Client: The target is an HTH hxlR-type domain-containing protein from Lactobacillaceae.

Target sequence: MKKKRKGGTTMAFEPVDCWIDAGLDSLLGKWKIPVLIQLRATPVLRFSDLQRALPDVTKKMLTQTLRELAADDLVQRTVYPTVPPKVEYRLTAHGQELIPTLDALHAWGIQHRAHLQASGQRGAGAE

Starting minibinder: MLTKEEVKEIIEKLDDEYVYIMAFLDGDGPSSPENVIFAIKMLEKIDKLLDKYYDLLDYLEKNA

Co-folded model of the target and the binder:
């Protein structure tokens, strides 16, 4: 994404525009990244599969999370009108494009956590 | 006009209905084709209402 620059004289210091917020808005929330990780690992999951994979999520929290991910075109819901019916979730093409970014963040997160443990940051109680 | 609190109550009721319909559509128990079609149509209506009321709530919080 590119922001329009204001015309005129170039200053000695020019603050940088940041668009990371736009990406983070789609990912903020307790359960969004965990849901995306489950769908990376298993491409098609039912609602009940996600609930079992994510201990402590309530049905209400999971439905809200899935609706938000769908609104951002990261996850798609497919309802099969069979008897009995079923509902399946999967990453969209756009959601698949996010996976390398999450993988990079995961890798850094592992190193970061090990660094904090080795340096004594977060003291007793850190795990 | 609806207040923030009234909008939150509407959303809460719609979320509860959504959860019940999702449990049915996730294949729990016997169902008829007619009940499945009705549940799918209800889910679509609830989706649209939730989108509307979440947008309204966001507007009210930004303009409080």
């Amino acid at each position: 994404m590119k922001k329009k620059r204001k015309g005129g004289t170039t200053m000695a210091f020019e603050p940088v525009d940041c668009w990371i917020d736009a990406g983070l808005d789609s990912l903020l929330g307790k359960w969004k990244i965990p849901v995306l990780i489950q769908l990376r690992a298993t491409p098609v999951l039912r609602f009940s599969d996600l609930q079992r994979a994510l201990p402590d999520v309530t049905k209400k929290m999971l439905t809200q999370t899935l609706r938000e991910l769908a609104a951002d075109d990261l996850v798609q819901r497919t309802v099969y009108p069979t008897v009995p019916p079923k509902v399946e979730y999967r990453l969209t093409a756009h959601g698949q494009e996010l996976i390398p970014t999450l993988d990079a963040l995961h890798a850094w997160g592992i190193q970061h956590r090990a660094h904090l443990q080795a340096s004594g940051q977060r003291g007793a109680g850190a795990e | 006009m609806l207040t923030k609190e009234e909008v939150k109550e509407i959303i809460e009721k719609l979320d509860d209905e959504y959860v019940y319909i999702m449990a049915f559509l996730d294949g729990d128990g016997p169902s008829s084709p007619e009940n499945v079609i009705f549940a799918i149509k209800m889910l679509e209506k609830i989706d649209k209402l939730l989108d509307k009321y979440y947008d309204l709530l966001d507007y009210l919080e930004k303009n409080a």

Consultant: Every structure and binding effect here is inferred by computation, not observed.

Client: Is the variant with E to W at position 12 and S to Q at position 31 a gain or a loss for binding?

Consultant: A large predicted loss, with no reliable pose. E12, in the binder's first helix, forms a salt bridge with the target's K60, which tryptophan cannot do. Loop residue S31 only grazes the target's V83, P84 and P85. Either substitution could be responsible.

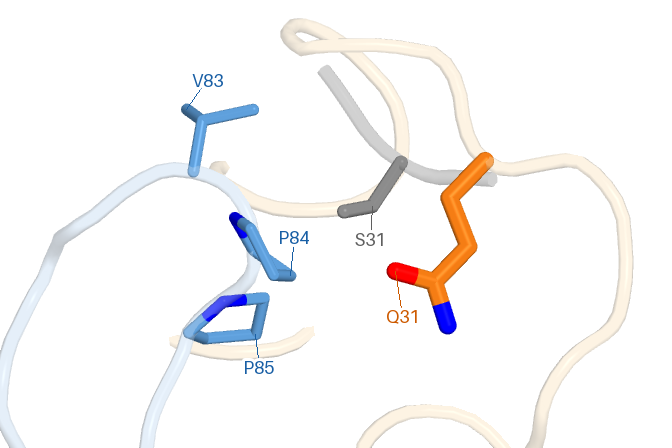
S to Q at position 31 near the target's V83, P84 and P85, with the old side chain gray, the new orange and target residues blue. Here and below, any dashes link polar atoms that lie close in one sampled model; the text follows the consensus of the predictions, so the two can differ.

Client: Is L to G at position 25, with L to F at position 43, an upgrade?

Consultant: No, a steep predicted downgrade, without a dependable pose. The binder's L25 rests on the target's V79 and P85, and its backbone hydrogen-bonds to K86. Glycine removes that hydrophobic side chain and may fray the first helix. In the second helix, phenylalanine may fit less well than L43 against the target's R77.

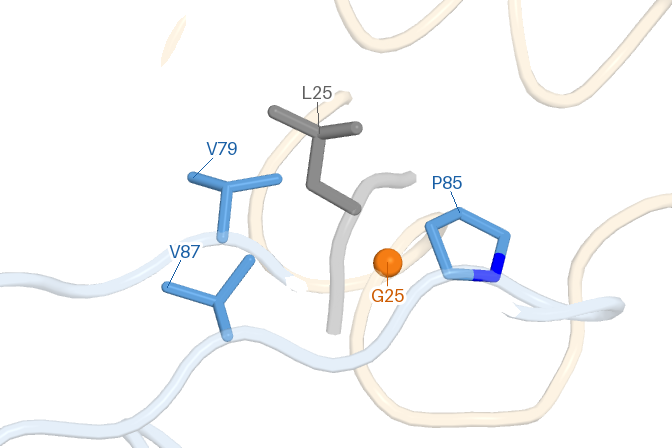
L to G at position 25, with the target's V79, P85 and V87.

Client: With I to V at position 37 and D to Q at position 51, is binding tightened or loosened?

Consultant: Greatly loosened in the prediction, and the pose becomes uncertain. Both sit in the binder's second helix. I37 has no lasting target contact, whereas D51 pairs with the target's R67. Losing that charge is the likelier cause, though it is not isolated.

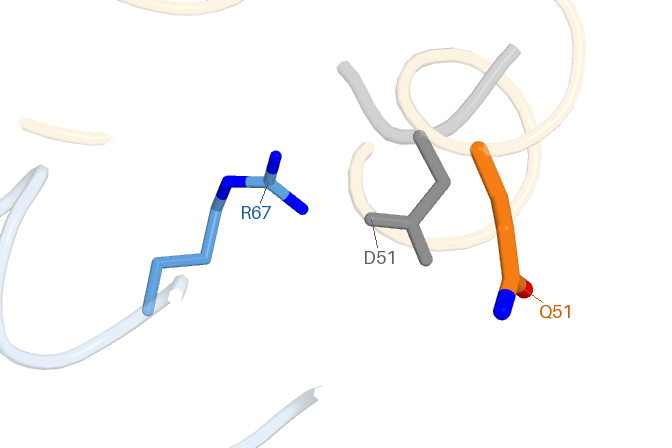
D to Q at position 51, with the target's R67.

Client: Does D to N at position 15, with F to M at position 24, render the binder less effective?

Consultant: Yes, far less effective by prediction, with no trustworthy pose. In the binder's first helix, D15 lies against the target's K60 and F24 just brushes P85. Asparagine removes a negative charge beside a lysine, while methionine might alter the binder's own packing.

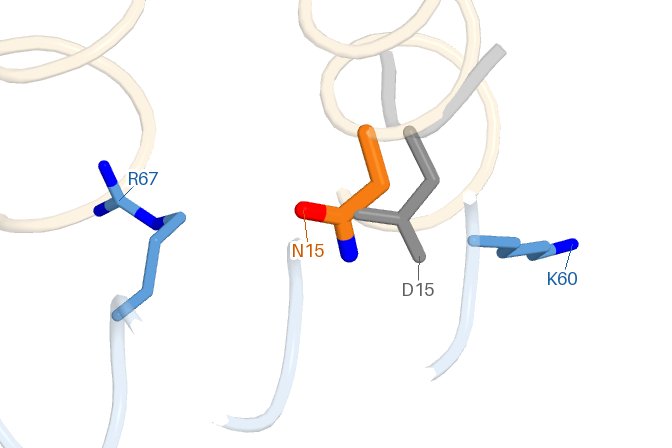
D to N at position 15, with the target's K60 and R67.

Client: Tell me what E to K at position 17 and M to R at position 42 do to affinity.

Consultant: They leave predicted affinity about unchanged. These positions, one in each binder helix, make no steady target contact before or after, which probably explains why positive charge is tolerated there. The starting sequence remains the working design.

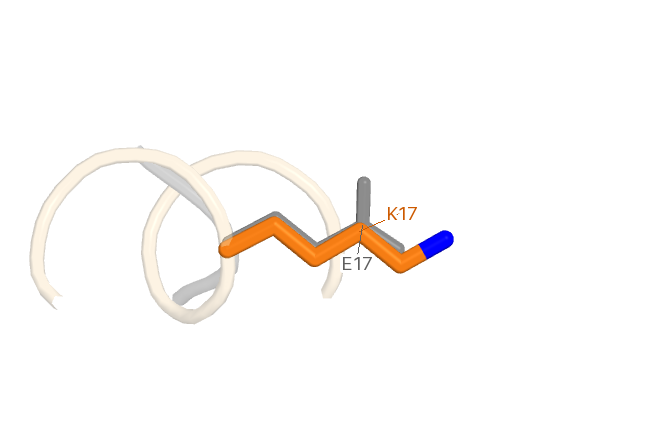
E to K at position 17, with no target residue close enough to draw.

Client: Is F to W at position 24, with D to E at position 47, a gain or a loss?

Consultant: A predicted loss, with no clear pose. D47, in the binder's second helix, forms salt bridges with the target's R67 and R77. Glutamate keeps the charge but reaches farther, perhaps spoiling that geometry. The larger ring at binder position 24 could also be responsible.

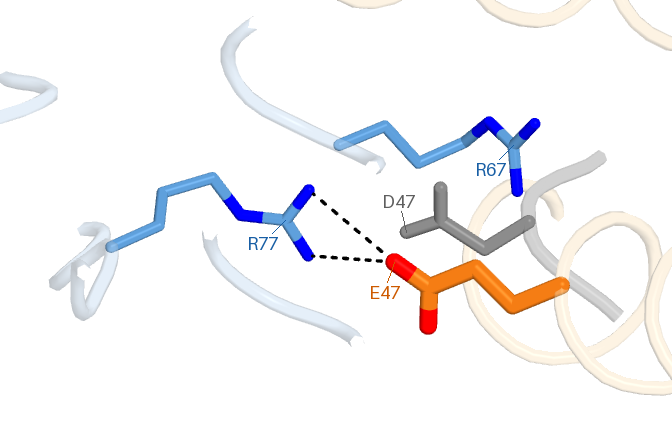
D to E at position 47, with the target's R67 and R77.

Client: Is Y to G at position 18, with L to Y at position 43, an upgrade?

Consultant: No, a major computed downgrade, and no pose stands out. Y18, in the binder's first helix, leans on the target's T63 and R67 and hydrogen-bonds to R77. Glycine offers no side chain for this, and tyrosine at position 43 may crowd R77.

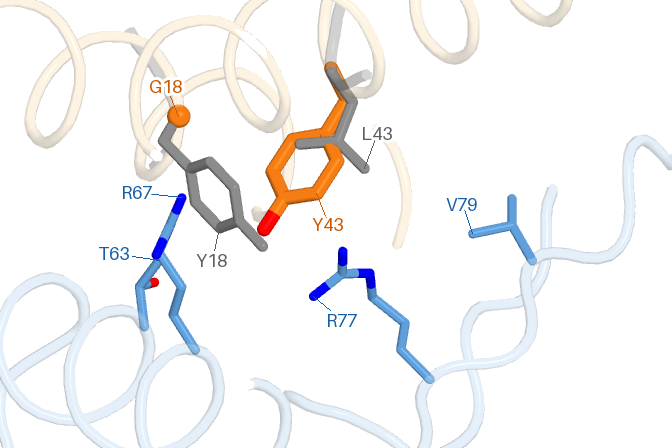
L to Y at position 43 and Y to G at position 18, with the target's T63, R67, R77 and V79.

Client: With G to V at position 27 and L to E at position 43, is binding tightened or loosened?

Consultant: Loosened, going by the prediction. The binder's E43 gains a salt bridge with the target's R77, but its Y18 and D47 lose their bonds to that arginine, suggesting competition. In the loop, V27 loses glycine's backbone hydrogen bond to the target's P85. The binder's P30 now meets P85, while its M22 leaves the target's V87.

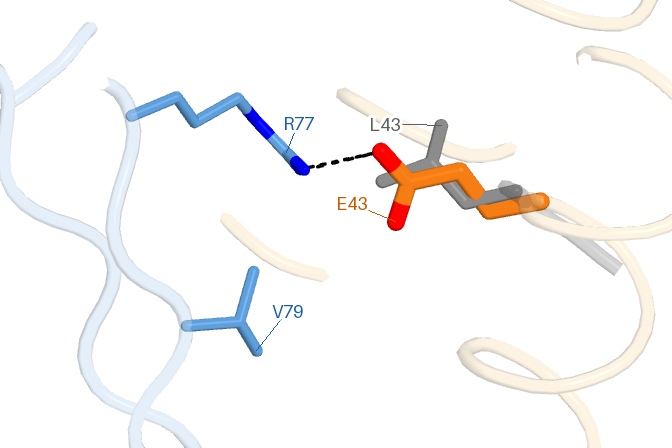
L to E at position 43, with the target's R77 and V79.

Client: Does L to V at position 25, with L to E at position 43, make the binder less effective?

Consultant: Yes, much less effective as modelled, with no settled pose. Valine is shorter than leucine and may not reach the target's V79 and P85. E43 may again disturb the contacts around the target's R77, so the blame cannot be divided.

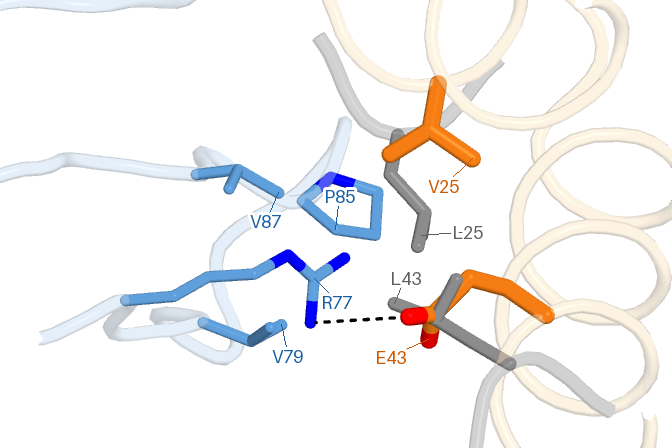
L to V at position 25 and L to E at position 43, with the target's R77, V79, P85 and V87.

Client: What do L to W at position 25 and I to V at position 40 do to affinity?

Consultant: They sharply lower predicted affinity and leave the pose in doubt. The binder's I40, in the second helix, covers the target's V79 and P81 alongside L25. Tryptophan may overfill this hydrophobic patch while valine underfills it.

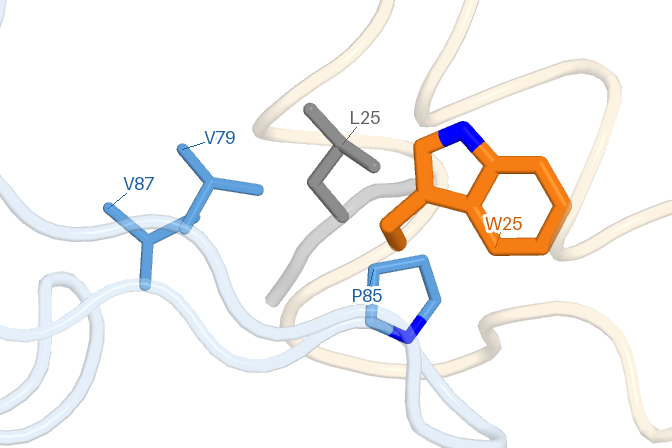
L to W at position 25, with the target's V79, P85 and V87.

Client: Is Y to G at position 20, with S to P at position 31, a gain or a loss?

Consultant: Seemingly neither; a predicted wash. Binder position 20 has no regular target contact either way. P31 settles against the target's V83 and P84, which serine only skims, and the binder's L25 picks up V87. The extra packing brings no net benefit, so neither substitution is kept.

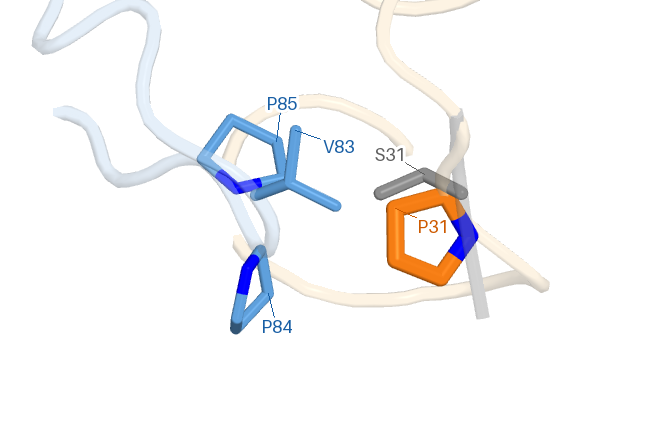
S to P at position 31, with the target's V83, P84 and P85.

Client: Is E to I at position 12, with V to A at position 36, an upgrade?

Consultant: No, a large predicted downgrade, lacking a credible pose. Isoleucine cannot form the salt bridge with the target's K60. V36, in the binder's second helix, touches the target's P81 and P85, and alanine probably covers those rings less well.

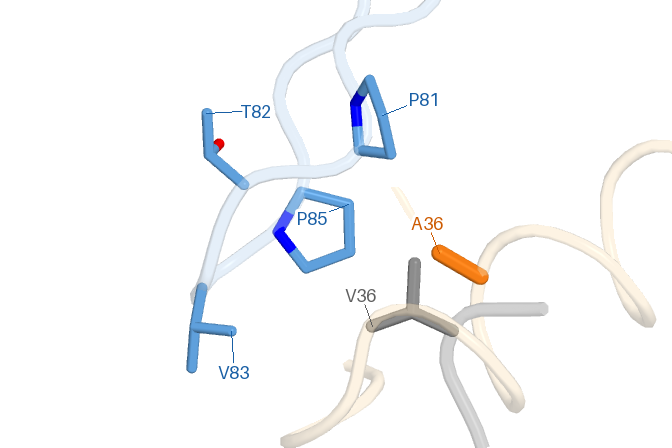
V to A at position 36, with the target's P81, T82, V83 and P85.

Client: With Y to E at position 18 and P to M at position 33, is binding tightened or loosened?

Consultant: Neither, by the look of the prediction. The binder's E18 keeps the target's T63 and forms salt bridges with R67 and R77, plausibly standing in for tyrosine. M33, in the second helix, extends proline's contact with the target's V83 to P81 and T82, and the binder's L25 gains V87. The working design stays unchanged.

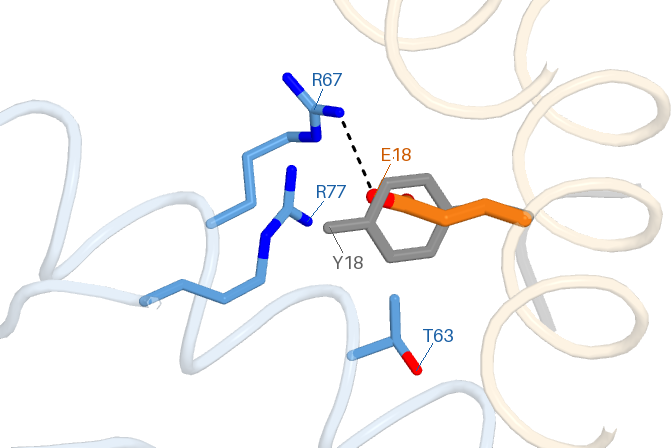
Y to E at position 18, with the target's T63, R67 and R77.

Client: Does Y to Q at position 18, with V to A at position 19, render the binder less effective?

Consultant: Yes, less effective in the model. The binder's Q18 retains the target's T63 but, unlike tyrosine or glutamate, engages neither arginine. A19 keeps the target's K59 and loses valine's contact with K60. New packing of the binder's D16 on K60 and A23 on K59 apparently cannot compensate.

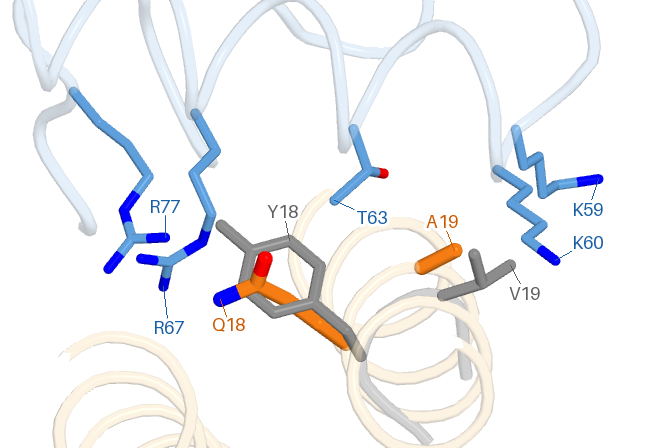
Y to Q at position 18 and V to A at position 19, with the target's K59, K60, T63, R67 and R77.

Client: Tell me what G to E at position 27 and L to Q at position 50 do to affinity.

Consultant: They lower computed affinity greatly, leaving no firm pose. Glycine may permit a backbone shape that lets the binder's loop bond to the target's P85. L50, in the second helix, lies along the target's R67, where polar glutamine may pack less well.

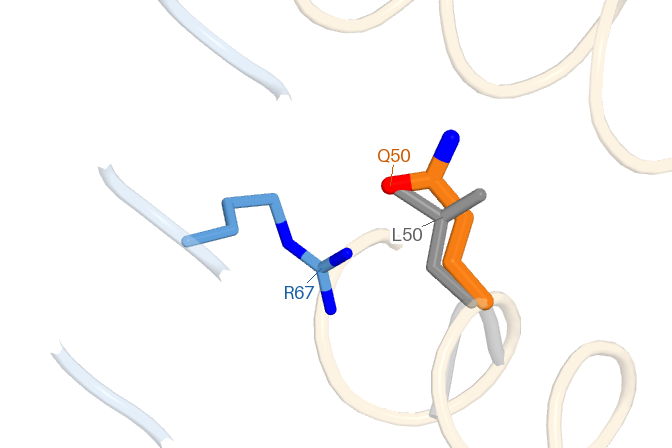
L to Q at position 50, with the variant laid onto the earlier design's pose beside the target's R67.

Client: Is E to D at position 12, with D to E at position 15, a gain or a loss?

Consultant: A predicted gain. The binder's D12 keeps the salt bridge with the target's K60 and adds a hydrogen bond involving backbone, while E15 still lies against that lysine. Both charges survive, and their altered reach may suit K60 better. Both substitutions enter the working design.

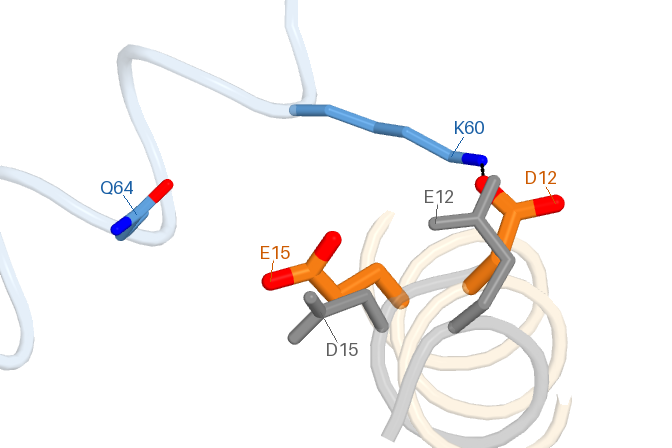
D to E at position 15 and E to D at position 12, with the target's K60 and Q64.

Client: Is M to I at position 22, with A to N at position 39, an upgrade?

Consultant: Yes, a predicted upgrade. In the binder's first helix, M22 contacts the target's V87 and Y89, whereas I22 meets F47 and T63. The binder's L25 also gains a backbone hydrogen bond to V87, so branched isoleucine may seat the helix better. Position 39 has no steady target contact either way, but its contribution cannot be excluded. Both are carried forward.

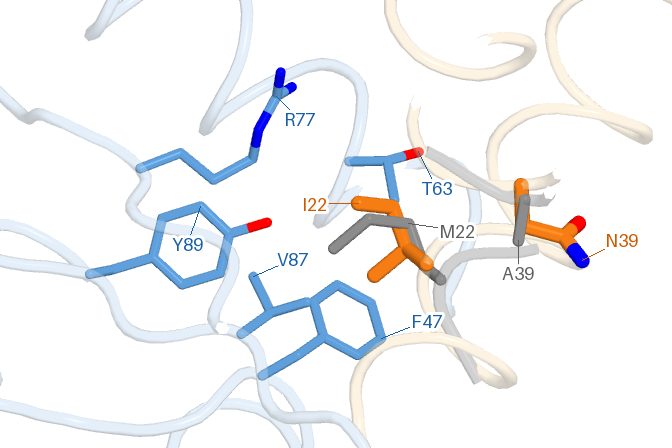
M to I at position 22 and A to N at position 39, with the target's F47, T63, R77, V87 and Y89.

Client: With Y to S at position 18 and G to M at position 27, is binding tightened or loosened?

Consultant: Much loosened, according to the prediction. The binder's S18 loses all of tyrosine's contacts, probably being too short. M27 merely grazes the target's P84 and P85, without glycine's backbone bond. The binder's D28 gains a salt bridge with the target's R46, but its L25 loses the bond to V87.

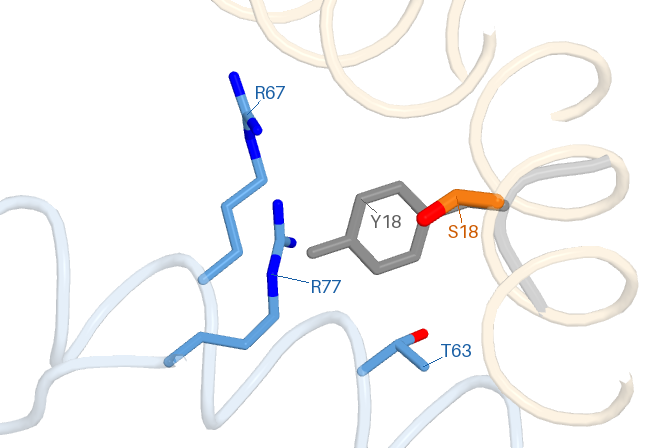
Y to S at position 18, with the target's T63, R67 and R77.

Client: Which design is best overall?

Consultant: The working design carrying D12, E15, I22 and N39. It is predicted to bind far better than the start, with a confidently modelled interface.

Final sequence: MLTKEEVKEIIDKLEDEYVYIIAFLDGDGPSSPENVIFNIKMLEKIDKLLDKYYDLLDYLEKNA

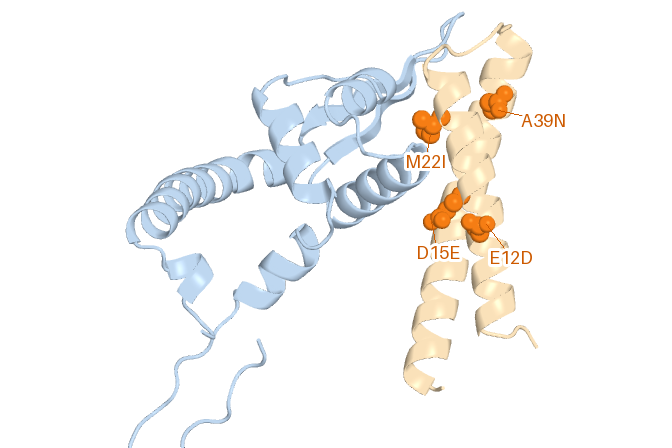
The final complex, with the target pale blue, the binder pale orange and side chains that differ from the start as orange spheres.

Client: What does this target want from a binder?

Consultant: The predictions favor acidic side chains facing its basic residues. The binder's D12, E15 and D16 surround the target's K60, with E15 also hydrogen-bonding to Q64. D47 and D51 engage R67, and D47 also reaches R77. D26, never varied, bonds to R46 and S48. Binder position 18 seems to need a group that engages the arginines, such as tyrosine or glutamate.

They also favor medium-sized hydrophobic residues: the binder's V19 against the target's K59, K60 and T63, I22 against F47 and T63, and L25, V36 and I40 over V79, P81 and P85. Leucines 43 and 50 lie along the arginines, while L25 and G27 supply backbone bonds to the target's residues 85 to 87.

Since substitutions come in pairs, individual blame is tentative. Still, the predictions argue against removing those acidic charges, resizing L25, replacing G27 or L43, or putting glycine, serine or glutamine at position 18.